# A nanobody against a conserved plasmid protein from Treponema primitia

An aspartate on one helix of the target sits amid hydrogen bonds from the starting nanobody's CDR2. Beside it lies a hydrophobic patch, bordered by another helix and a strand. The target is a conserved plasmid protein from Treponema primitia, possibly just one domain of it. Every structure and binding outcome here is predicted, with nothing measured.

Target: MGYEIRFLDSALEDVDSIIVYLSQFYPSTPQKFLDALERCTVNLKNNPVMYALYPDNPAFRRVVLSDYLVFYKVDEEKSLVEIYRILHGSRNLSQNIPEQGSQ

Starting nanobody: QVQLQESGGGLVQAGGSLRLSCAASGSISSILYTGWYRQAPGKEREFVAGITYSGSTIYADSVKGRFTISRDNDTVYLQMNSLKPEDTAVYYCAAVLLSGSDSVDLYQYWGQGTQVTVSS

The predicted pose of the binder on its target:
């Protein structure tokens, strides 16, 4: 039917860091982020190519989620979306994305 | 088919202690965040404490130094010391988790609540 979503360990670690960071402002702030992330996964299940390729490394696609960027790959053979990283948009993305490469 | 079950509530005198438990059961891949919330009669539900995937802890200012959240496997605990009458409330646990074996769906689950009553 639709695609399945999988969070790689690196993406789970990113979520953890984001929750800790956001909790410094208001207790409800991490919840708003998690709600947005849940809606993002629903959209990706239904249309995994909905979002543009990331120009600096087209092995990835990129979703804008408030102040964060979700980087993912689509495995069409397995009908699988793999979420690799979730990074704040102000970060140096070349240091955080190309470290693994598409090799 | 994930379920959260709170336990450990009850009646205690001011200055006493209680330990709440939140046990998660079902098909769980990862627990991203577990929180304790409380609601006193006539008031809005408020955040009490939370614990992240890596074990980092978060506390509301009103409970810092008195409450400790911890996790052992799929059970999250809230140790409540130096209890005050204003801590009287129904306490709920809620978890944001990934479920399933290969495909993971992100869900938020709530327990049914456990009553904590602190007498003066």
């Amino acid at each position: 039917m639709g695609y399945e979503i999988r969070f790689l360990d690196s993406a789970l670690e990113d979520v953890d860091s984001i929750i800790v960071y956001l909790s410094q402002f208001y207790p409800s702030t991490p919840q708003k982020f998690l709600d947005a992330l849940e809606r993002c996964t629903v959209n990706l299940k239904n249309n995994p190519v909905m979002y543009a390729l990331y120009p600096d490394n087209p092995a990835f696609r990129r979703v804008v989620l408030s102040d964060y960027l979700v980087f993912y790959k689509v495995d069409e053979e397995k009908s699988l979306v793999e979420i690799y990283r979730i990074l704040h948009g102000s970060r140096n993305l070349s240091q955080n994305i190309p470290e693994q490469g598409s090799q | 088919q994930v379920q959260l079950q709170e336990s450990g509530g009850g009646l205690v005198q001011a200055g006493g202690s209680l330990r709440l438990s939140c046990a998660a059961s079902g098909s769980i891949s990862s627990i991203l965040y577990t929180g304790w919330y409380r609601q006193a009669p006539g008031k809005e539900r408020e955040f009490v404490a939370g614990i992240t995937y890596s074990g980092s802890t978060i506390y509301a200012d009103s409970v810092k130094g008195r409450f400790t959240i911890s996790r052992d496997n799929d059970t999250v605990y809230l140790q409540m010391n130096s209890l005050k009458p204003e801590d009287t409330a129904v306490y709920y646990c809620a978890a944001v988790l990934l479920s399933g074996s290969d495909s993971v769906d992100l869900y938020q689950y709530w327990g049914q609540g456990t009553q904590v009553t602190v007498s003066s």

Numbering runs sequentially along each chain and follows no antibody scheme. Each candidate is made from, and compared with, the best design so far, called the parent. All changes are in the nanobody.

## CDR2 and the target's Asp16 helix

The first change is T52S. Thr52 hydrogen-bonds to the target's Asp16 and rests against its Ile19. The candidate ranks far lower, and no reliable pose emerges. Serine keeps the hydroxyl but lacks the methyl, which probably both covers Ile19 and orients the hydroxyl.

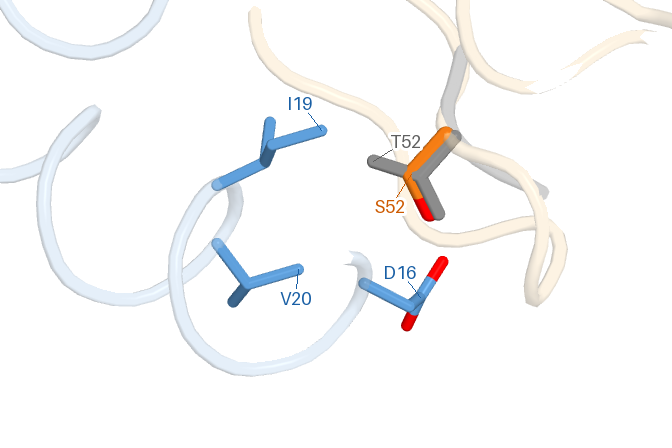
T52S overlaid on the parent's pose near Asp16, Ile19 and Val20, with the old side chain gray, the new one orange and target residues blue. In every panel, a dashed line is a polar contact in that particular model; the description keeps to bonds found in a majority of the models.

I58F enlarges a residue lying against the target's Ser23. It is a poorer predicted binder. Phenylalanine touches the same serine, so the contacts leave the drop unexplained.

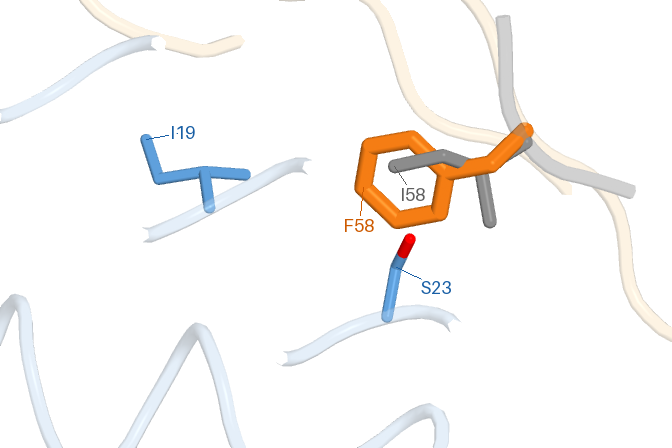
I58F beside the target's Ile19 and Ser23.

## CDR3 between strand and helix

V104Y and Q108T come together. Val104 pairs its backbone with the target's Ile5, while Gln108 hydrogen-bonds to the target's Gln31. This candidate comes out ahead and becomes the parent. Tyr104 leans on Ile5, Thr108 hydrogen-bonds to the target's Glu38, and the nanobody's Leu32 reaches the target's Leu12. A hydroxyl suits a carboxylate, but neither change can take the credit alone.

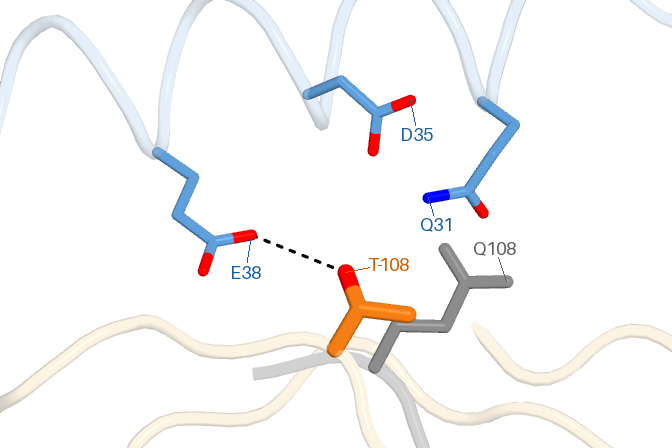
Q108T with the target's Gln31, Asp35 and Glu38.

T108L replaces the threonine bonded to Glu38. Predicted binding is much weaker. Leucine only grazes the target's Gln31, Asp35 and Glu38, and Tyr104 leaves Ile5, although the nanobody's Leu98 gains Leu12. A hydrocarbon side chain seems a poor match for this polar, acidic surface.

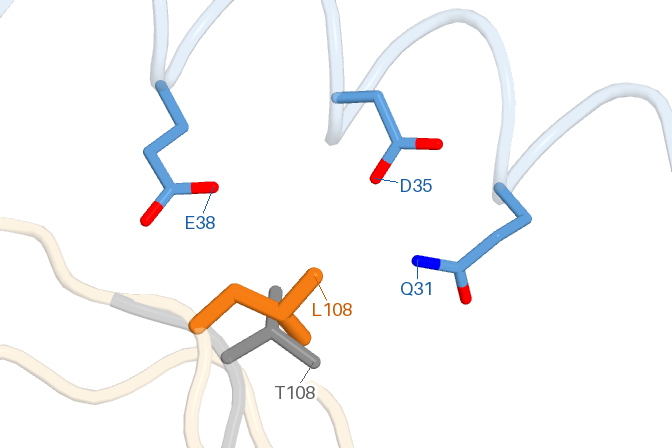
T108L with the target's Gln31, Asp35 and Glu38.

## The helical face and the hydrophobic patch

S56G removes a CDR2 side chain that just brushes the target's Val20. The candidate ranks lower. Glycine makes no consistent contact, but so little is lost that added loop flexibility may be the real cost.

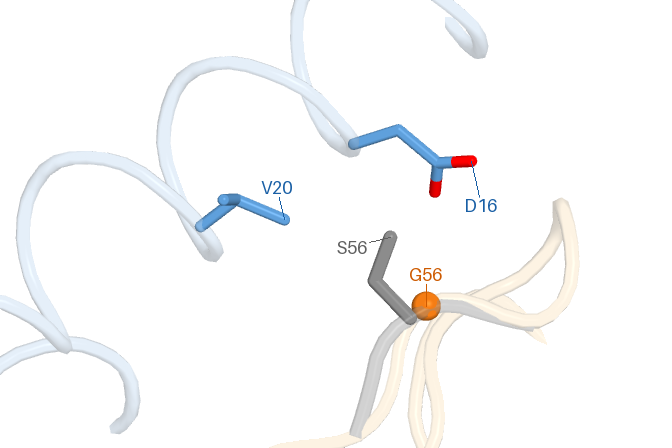
S56G near the target's Asp16 and Val20.

Next, I58L is paired with S103E. Ile58 rests on Ser23, and Ser103 hardly reaches the target's Glu4. The pair comes out behind. Leu58 keeps Ser23, Glu103 forms a salt bridge with the target's Lys45, and Thr52 presses against Asp16. Either change could be responsible; a new salt bridge evidently guarantees nothing.

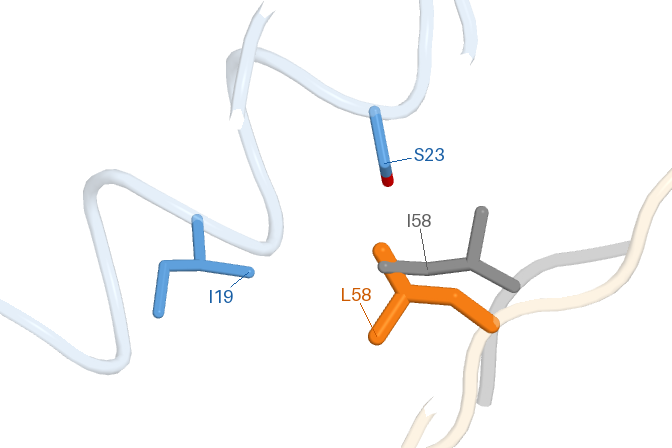
I58L beside the target's Ile19 and Ser23.

Y53K and L106N alter CDR2 and CDR3 at once. Tyr53 covers Leu12 and bonds to Asp16 through its backbone, while Leu106 sits against the target's Leu37 and Glu38. This is a far poorer predicted binder, with no dependable placement. Both changes put polar groups where hydrophobic surfaces meet, and either could do the damage.

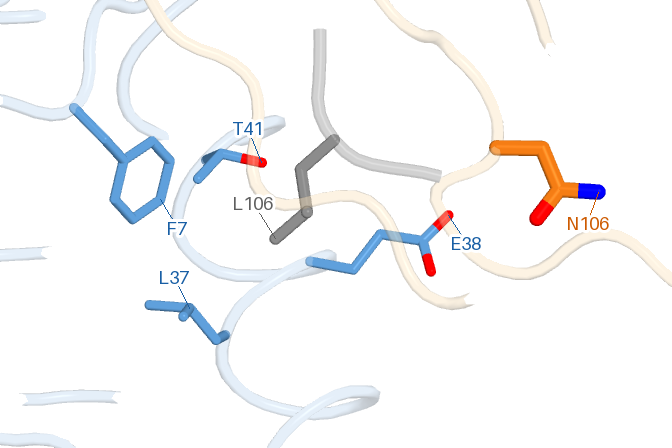
L106N overlaid on the parent's pose near the target's Phe7, Leu37, Glu38 and Thr41.

L98W swaps the CDR3 leucine that lies on the target's Phe7. It ranks lower. Tryptophan still meets Phe7, but Leu32 loses Leu12, suggesting that the larger ring displaces neighboring packing.

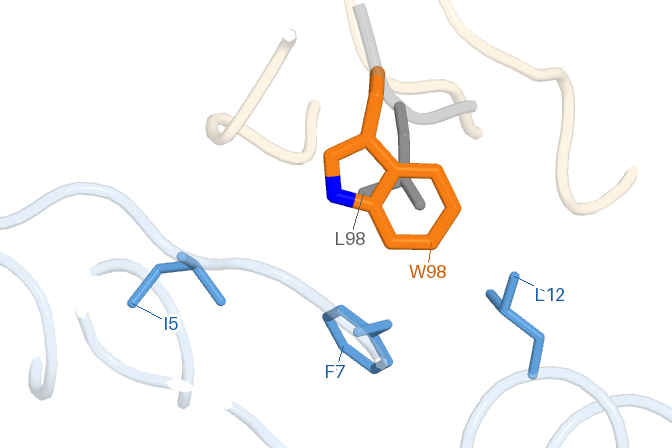
L98W with the target's Ile5, Phe7 and Leu12.

S54G changes a serine that bonds to Asp16 through both backbone and side chain. The ranking is about level, and the parent stays. Glycine keeps the backbone bond, so the hydroxyl appears dispensable.

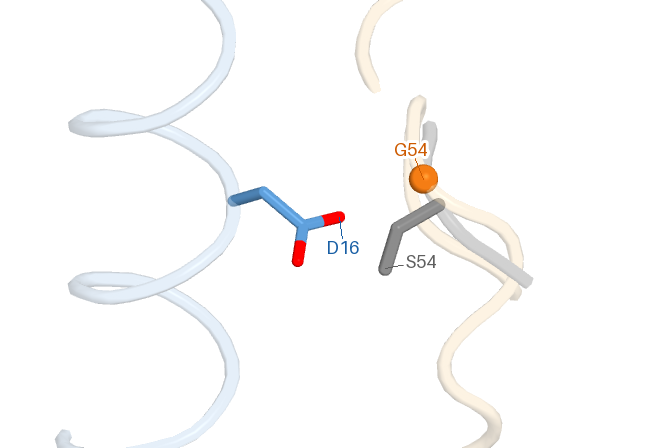
S54G beside the target's Asp16.

L106H replaces the leucine against Leu37 and Glu38. The candidate falls far behind in the prediction. Histidine only skims Glu38, while the nanobody's Tyr107 picks up a backbone bond to Glu38 and contact with the target's Thr41. Those gains apparently cannot replace leucine's hydrophobic fit.

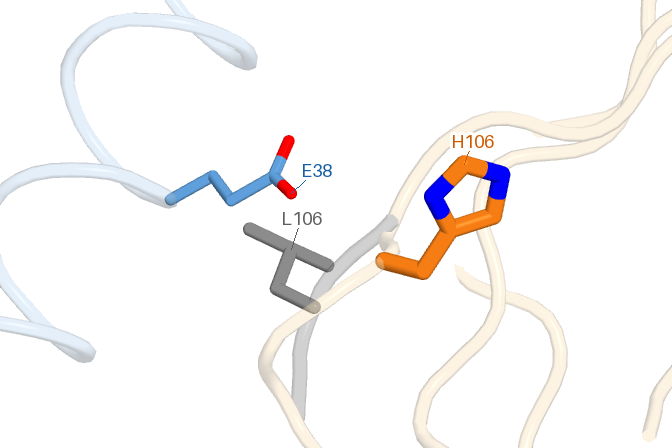
L106H near the target's Glu38, with the parent overlaid on the candidate's pose.

Y33D and V96P change residues that share the target's Leu34; Tyr33, in CDR1, also covers Ile19. The candidate ranks far lower and has no trustworthy pose. Aspartate would bring charge onto a hydrophobic patch, and proline could distort the base of CDR3, but their effects cannot be separated.

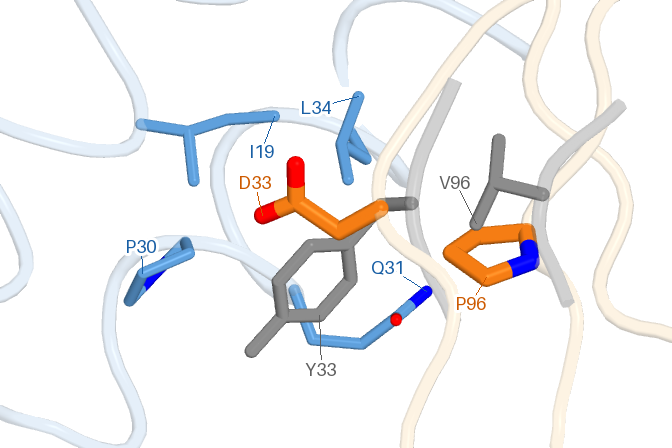
Y33D and V96P overlaid on the parent's pose near the target's Ile19, Pro30, Gln31 and Leu34.

## CDR3 along the strand edge

S103N changes the serine with only a glancing contact to Glu4. It is predicted to bind more tightly and becomes the parent. Asn103 hydrogen-bonds to the backbone of Phe7, and Leu98 gains Leu12, while Tyr104 leaves Ile5. A short amide is well suited to an exposed strand backbone and may help seat the loop.

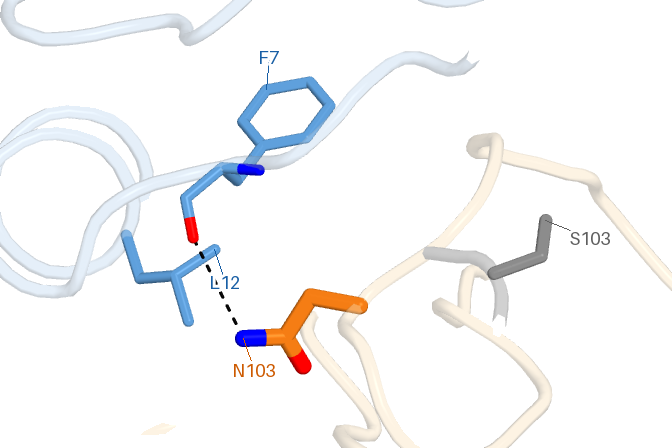
S103N near the target's Phe7 and Leu12, with the parent overlaid on the candidate's pose.

N103W then replaces the asparagine bonded to Phe7. The candidate comes out behind. Tryptophan lies on the target's Glu4 and Leu80 instead, and Tyr107 gains Glu38, but Leu32 loses Leu12 and Tyr104 loses a contact with Glu4. The bulk probably shifts the loop at the expense of the bond to the strand.

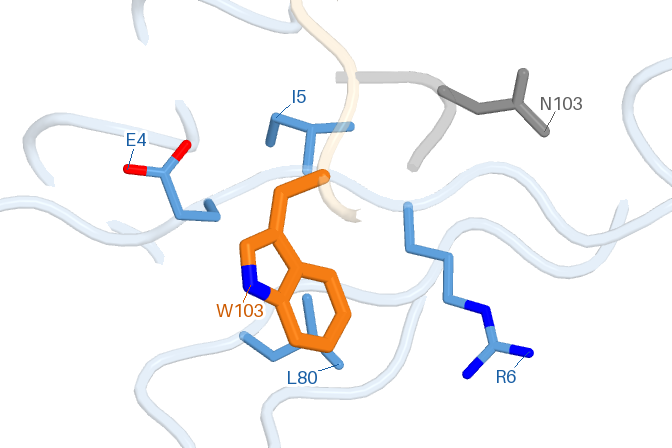
N103W near the target's Glu4, Ile5, Arg6 and Leu80, with the parent overlaid on the candidate's pose.

L98P arrives with D102L. In this parent Leu98 spans Phe7 and Leu12, and Asp102 lightly touches the target's Arg6. Predicted binding is far weaker. Pro98 keeps only Phe7, Leu102 finds no steady partner, and Thr108 loses a hydrogen bond to Glu38. The nanobody's Asp105 also moves away from the like-charged Glu4. The loop seems to rearrange, through either change or both.

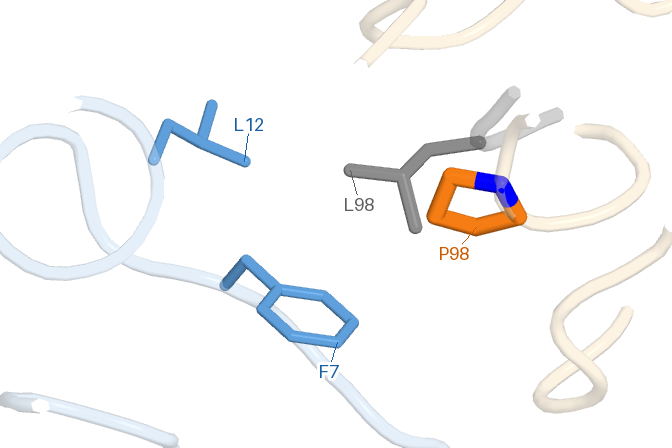
L98P with the target's Phe7 and Leu12.

## Around the target's Glu38 and the neighboring hydrophobic surface

T108N changes a threonine that now bonds to Glu38 through backbone and side chain. It ranks lower. Asparagine keeps the backbone bond but turns its side chain to Asp35. Polarity alone seems insufficient, and threonine's short reach may be what fits Glu38.

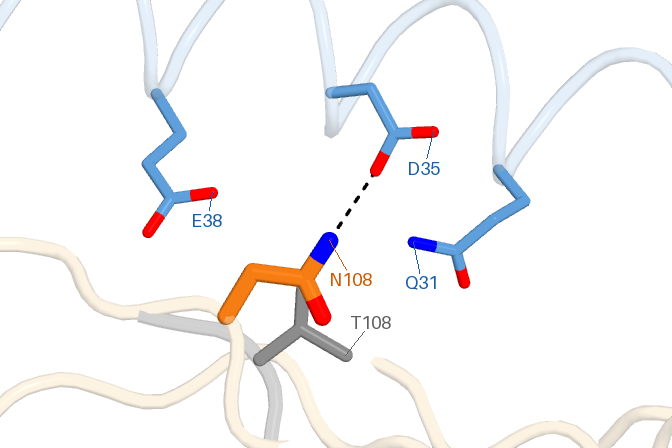
T108N with the target's Gln31, Asp35 and Glu38.

L98R puts a charge in place of the leucine on Phe7 and Leu12. This is a much poorer predicted binder. Arginine scarcely meets Phe7, Leu106 loses Glu38, and Asp105 again leaves Glu4. Taken with tryptophan, this suggests a site that needs both hydrophobicity and moderate size.

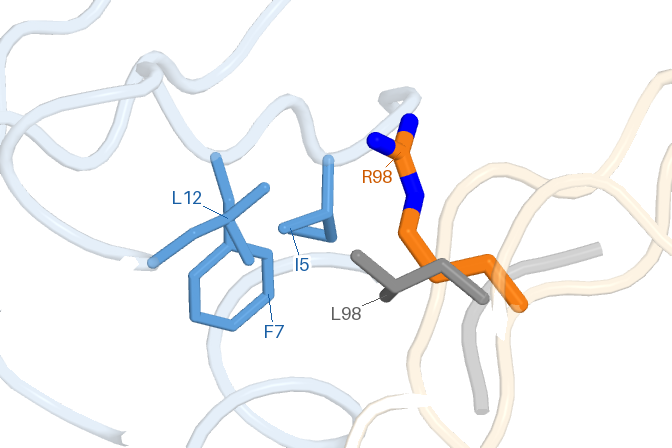
L98R with the target's Ile5, Phe7 and Leu12.

S56Y and T108Y replace the serine brushing Val20 and the threonine bonded to Glu38. The candidate comes out far behind. Tyr56 settles on Val20 and Tyr108 on Gln31 and Leu34, while the bonds to Glu38 disappear and Tyr104 loses Glu4. Losing Thr108 is a plausible cause given the other changes there, though Tyr56 is untested alone.

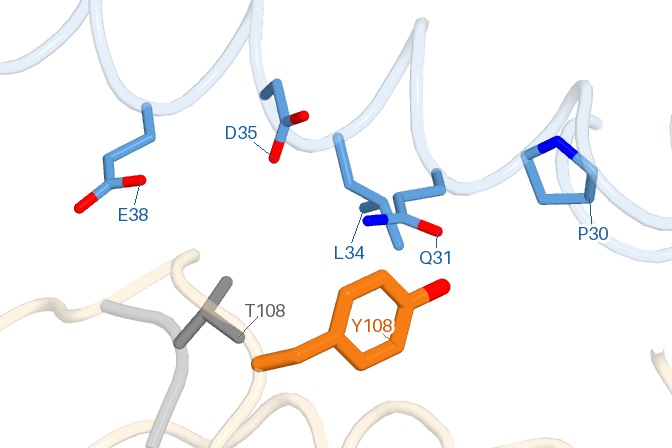
T108Y with the target's Pro30, Gln31, Leu34, Asp35 and Glu38.

Y107K changes a tyrosine at the fringe of Glu38. It ranks higher and becomes the parent. Lysine touches Glu38 just as faintly, so the contacts do not explain the gain. Longer-range attraction to the acidic helix is one possibility.

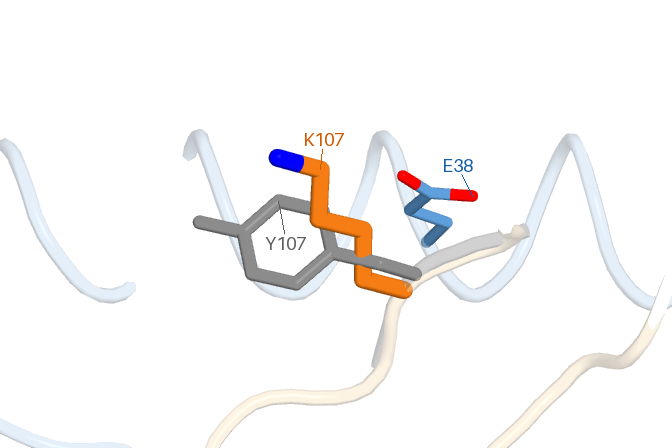
Y107K beside the target's Glu38.

Y33T shortens the tyrosine spanning the target's Ile19, Pro30 and Leu34. The candidate is predicted to bind much more weakly. Threonine reaches only Ile19, though Tyr53 gains packing against Asp16. The ring's breadth is probably needed to bridge these residues.

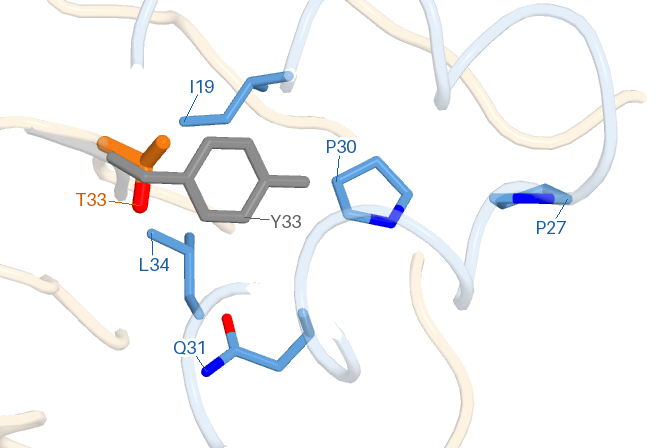
Y33T with the target's Ile19, Pro27, Pro30, Gln31 and Leu34.

## The whole interface

The best design is the Y107K candidate, which also carries S103N, V104Y and Q108T. It ranks far above the starting nanobody, and its modelled interface is confident.

Final nanobody: QVQLQESGGGLVQAGGSLRLSCAASGSISSILYTGWYRQAPGKEREFVAGITYSGSTIYADSVKGRFTISRDNDTVYLQMNSLKPEDTAVYYCAAVLLSGSDNYDLKTYWGQGTQVTVSS

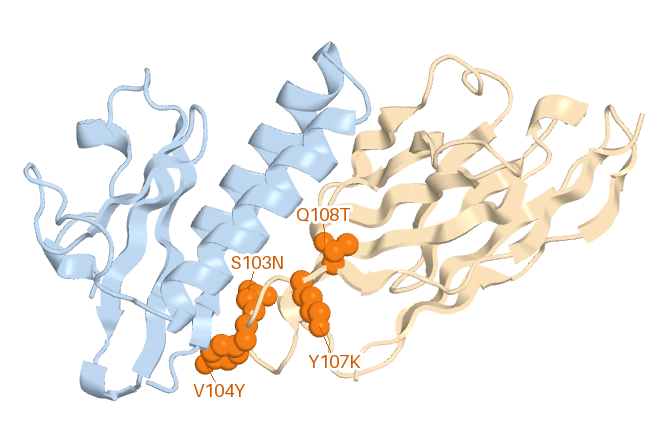
The final complex, with the target pale blue, the nanobody pale orange and side chains that differ from the start as orange spheres.

The predictions favor a nanobody that covers the hydrophobic patch and meets its polar borders with short side chains. Position 33 wants a broad ring across the target's Ile19, Pro30 and Leu34. Leucine is preferred at 98, against Phe7 and Leu12, and at 106, against Phe7, Leu37 and Glu38. At the target's Asp16, the model favors Thr52 and retains backbone bonds from positions 53 and 54, with no need for the hydroxyl at 54. Ser56 and Ile58 are best left alone on this evidence.

Along the target's strand, asparagine is favored at 103. In the final model, Asn103 and Asp105 pair backbones with Phe7 and Ile5, and Tyr104 lies over Glu4, Arg6 and Leu80. The nanobody's Asp102 and Asp105 form salt bridges with Arg6 and Lys45, although their individual worth is untested. At the target's Glu38, the predictions favor threonine at 108, with lysine next door at 107.

They argue against shrinking 33 or 52, adding bulk at 58, 98 or 103, placing charged or polar groups at 98 or 106, and trading away the Thr108 hydroxyl for contacts elsewhere.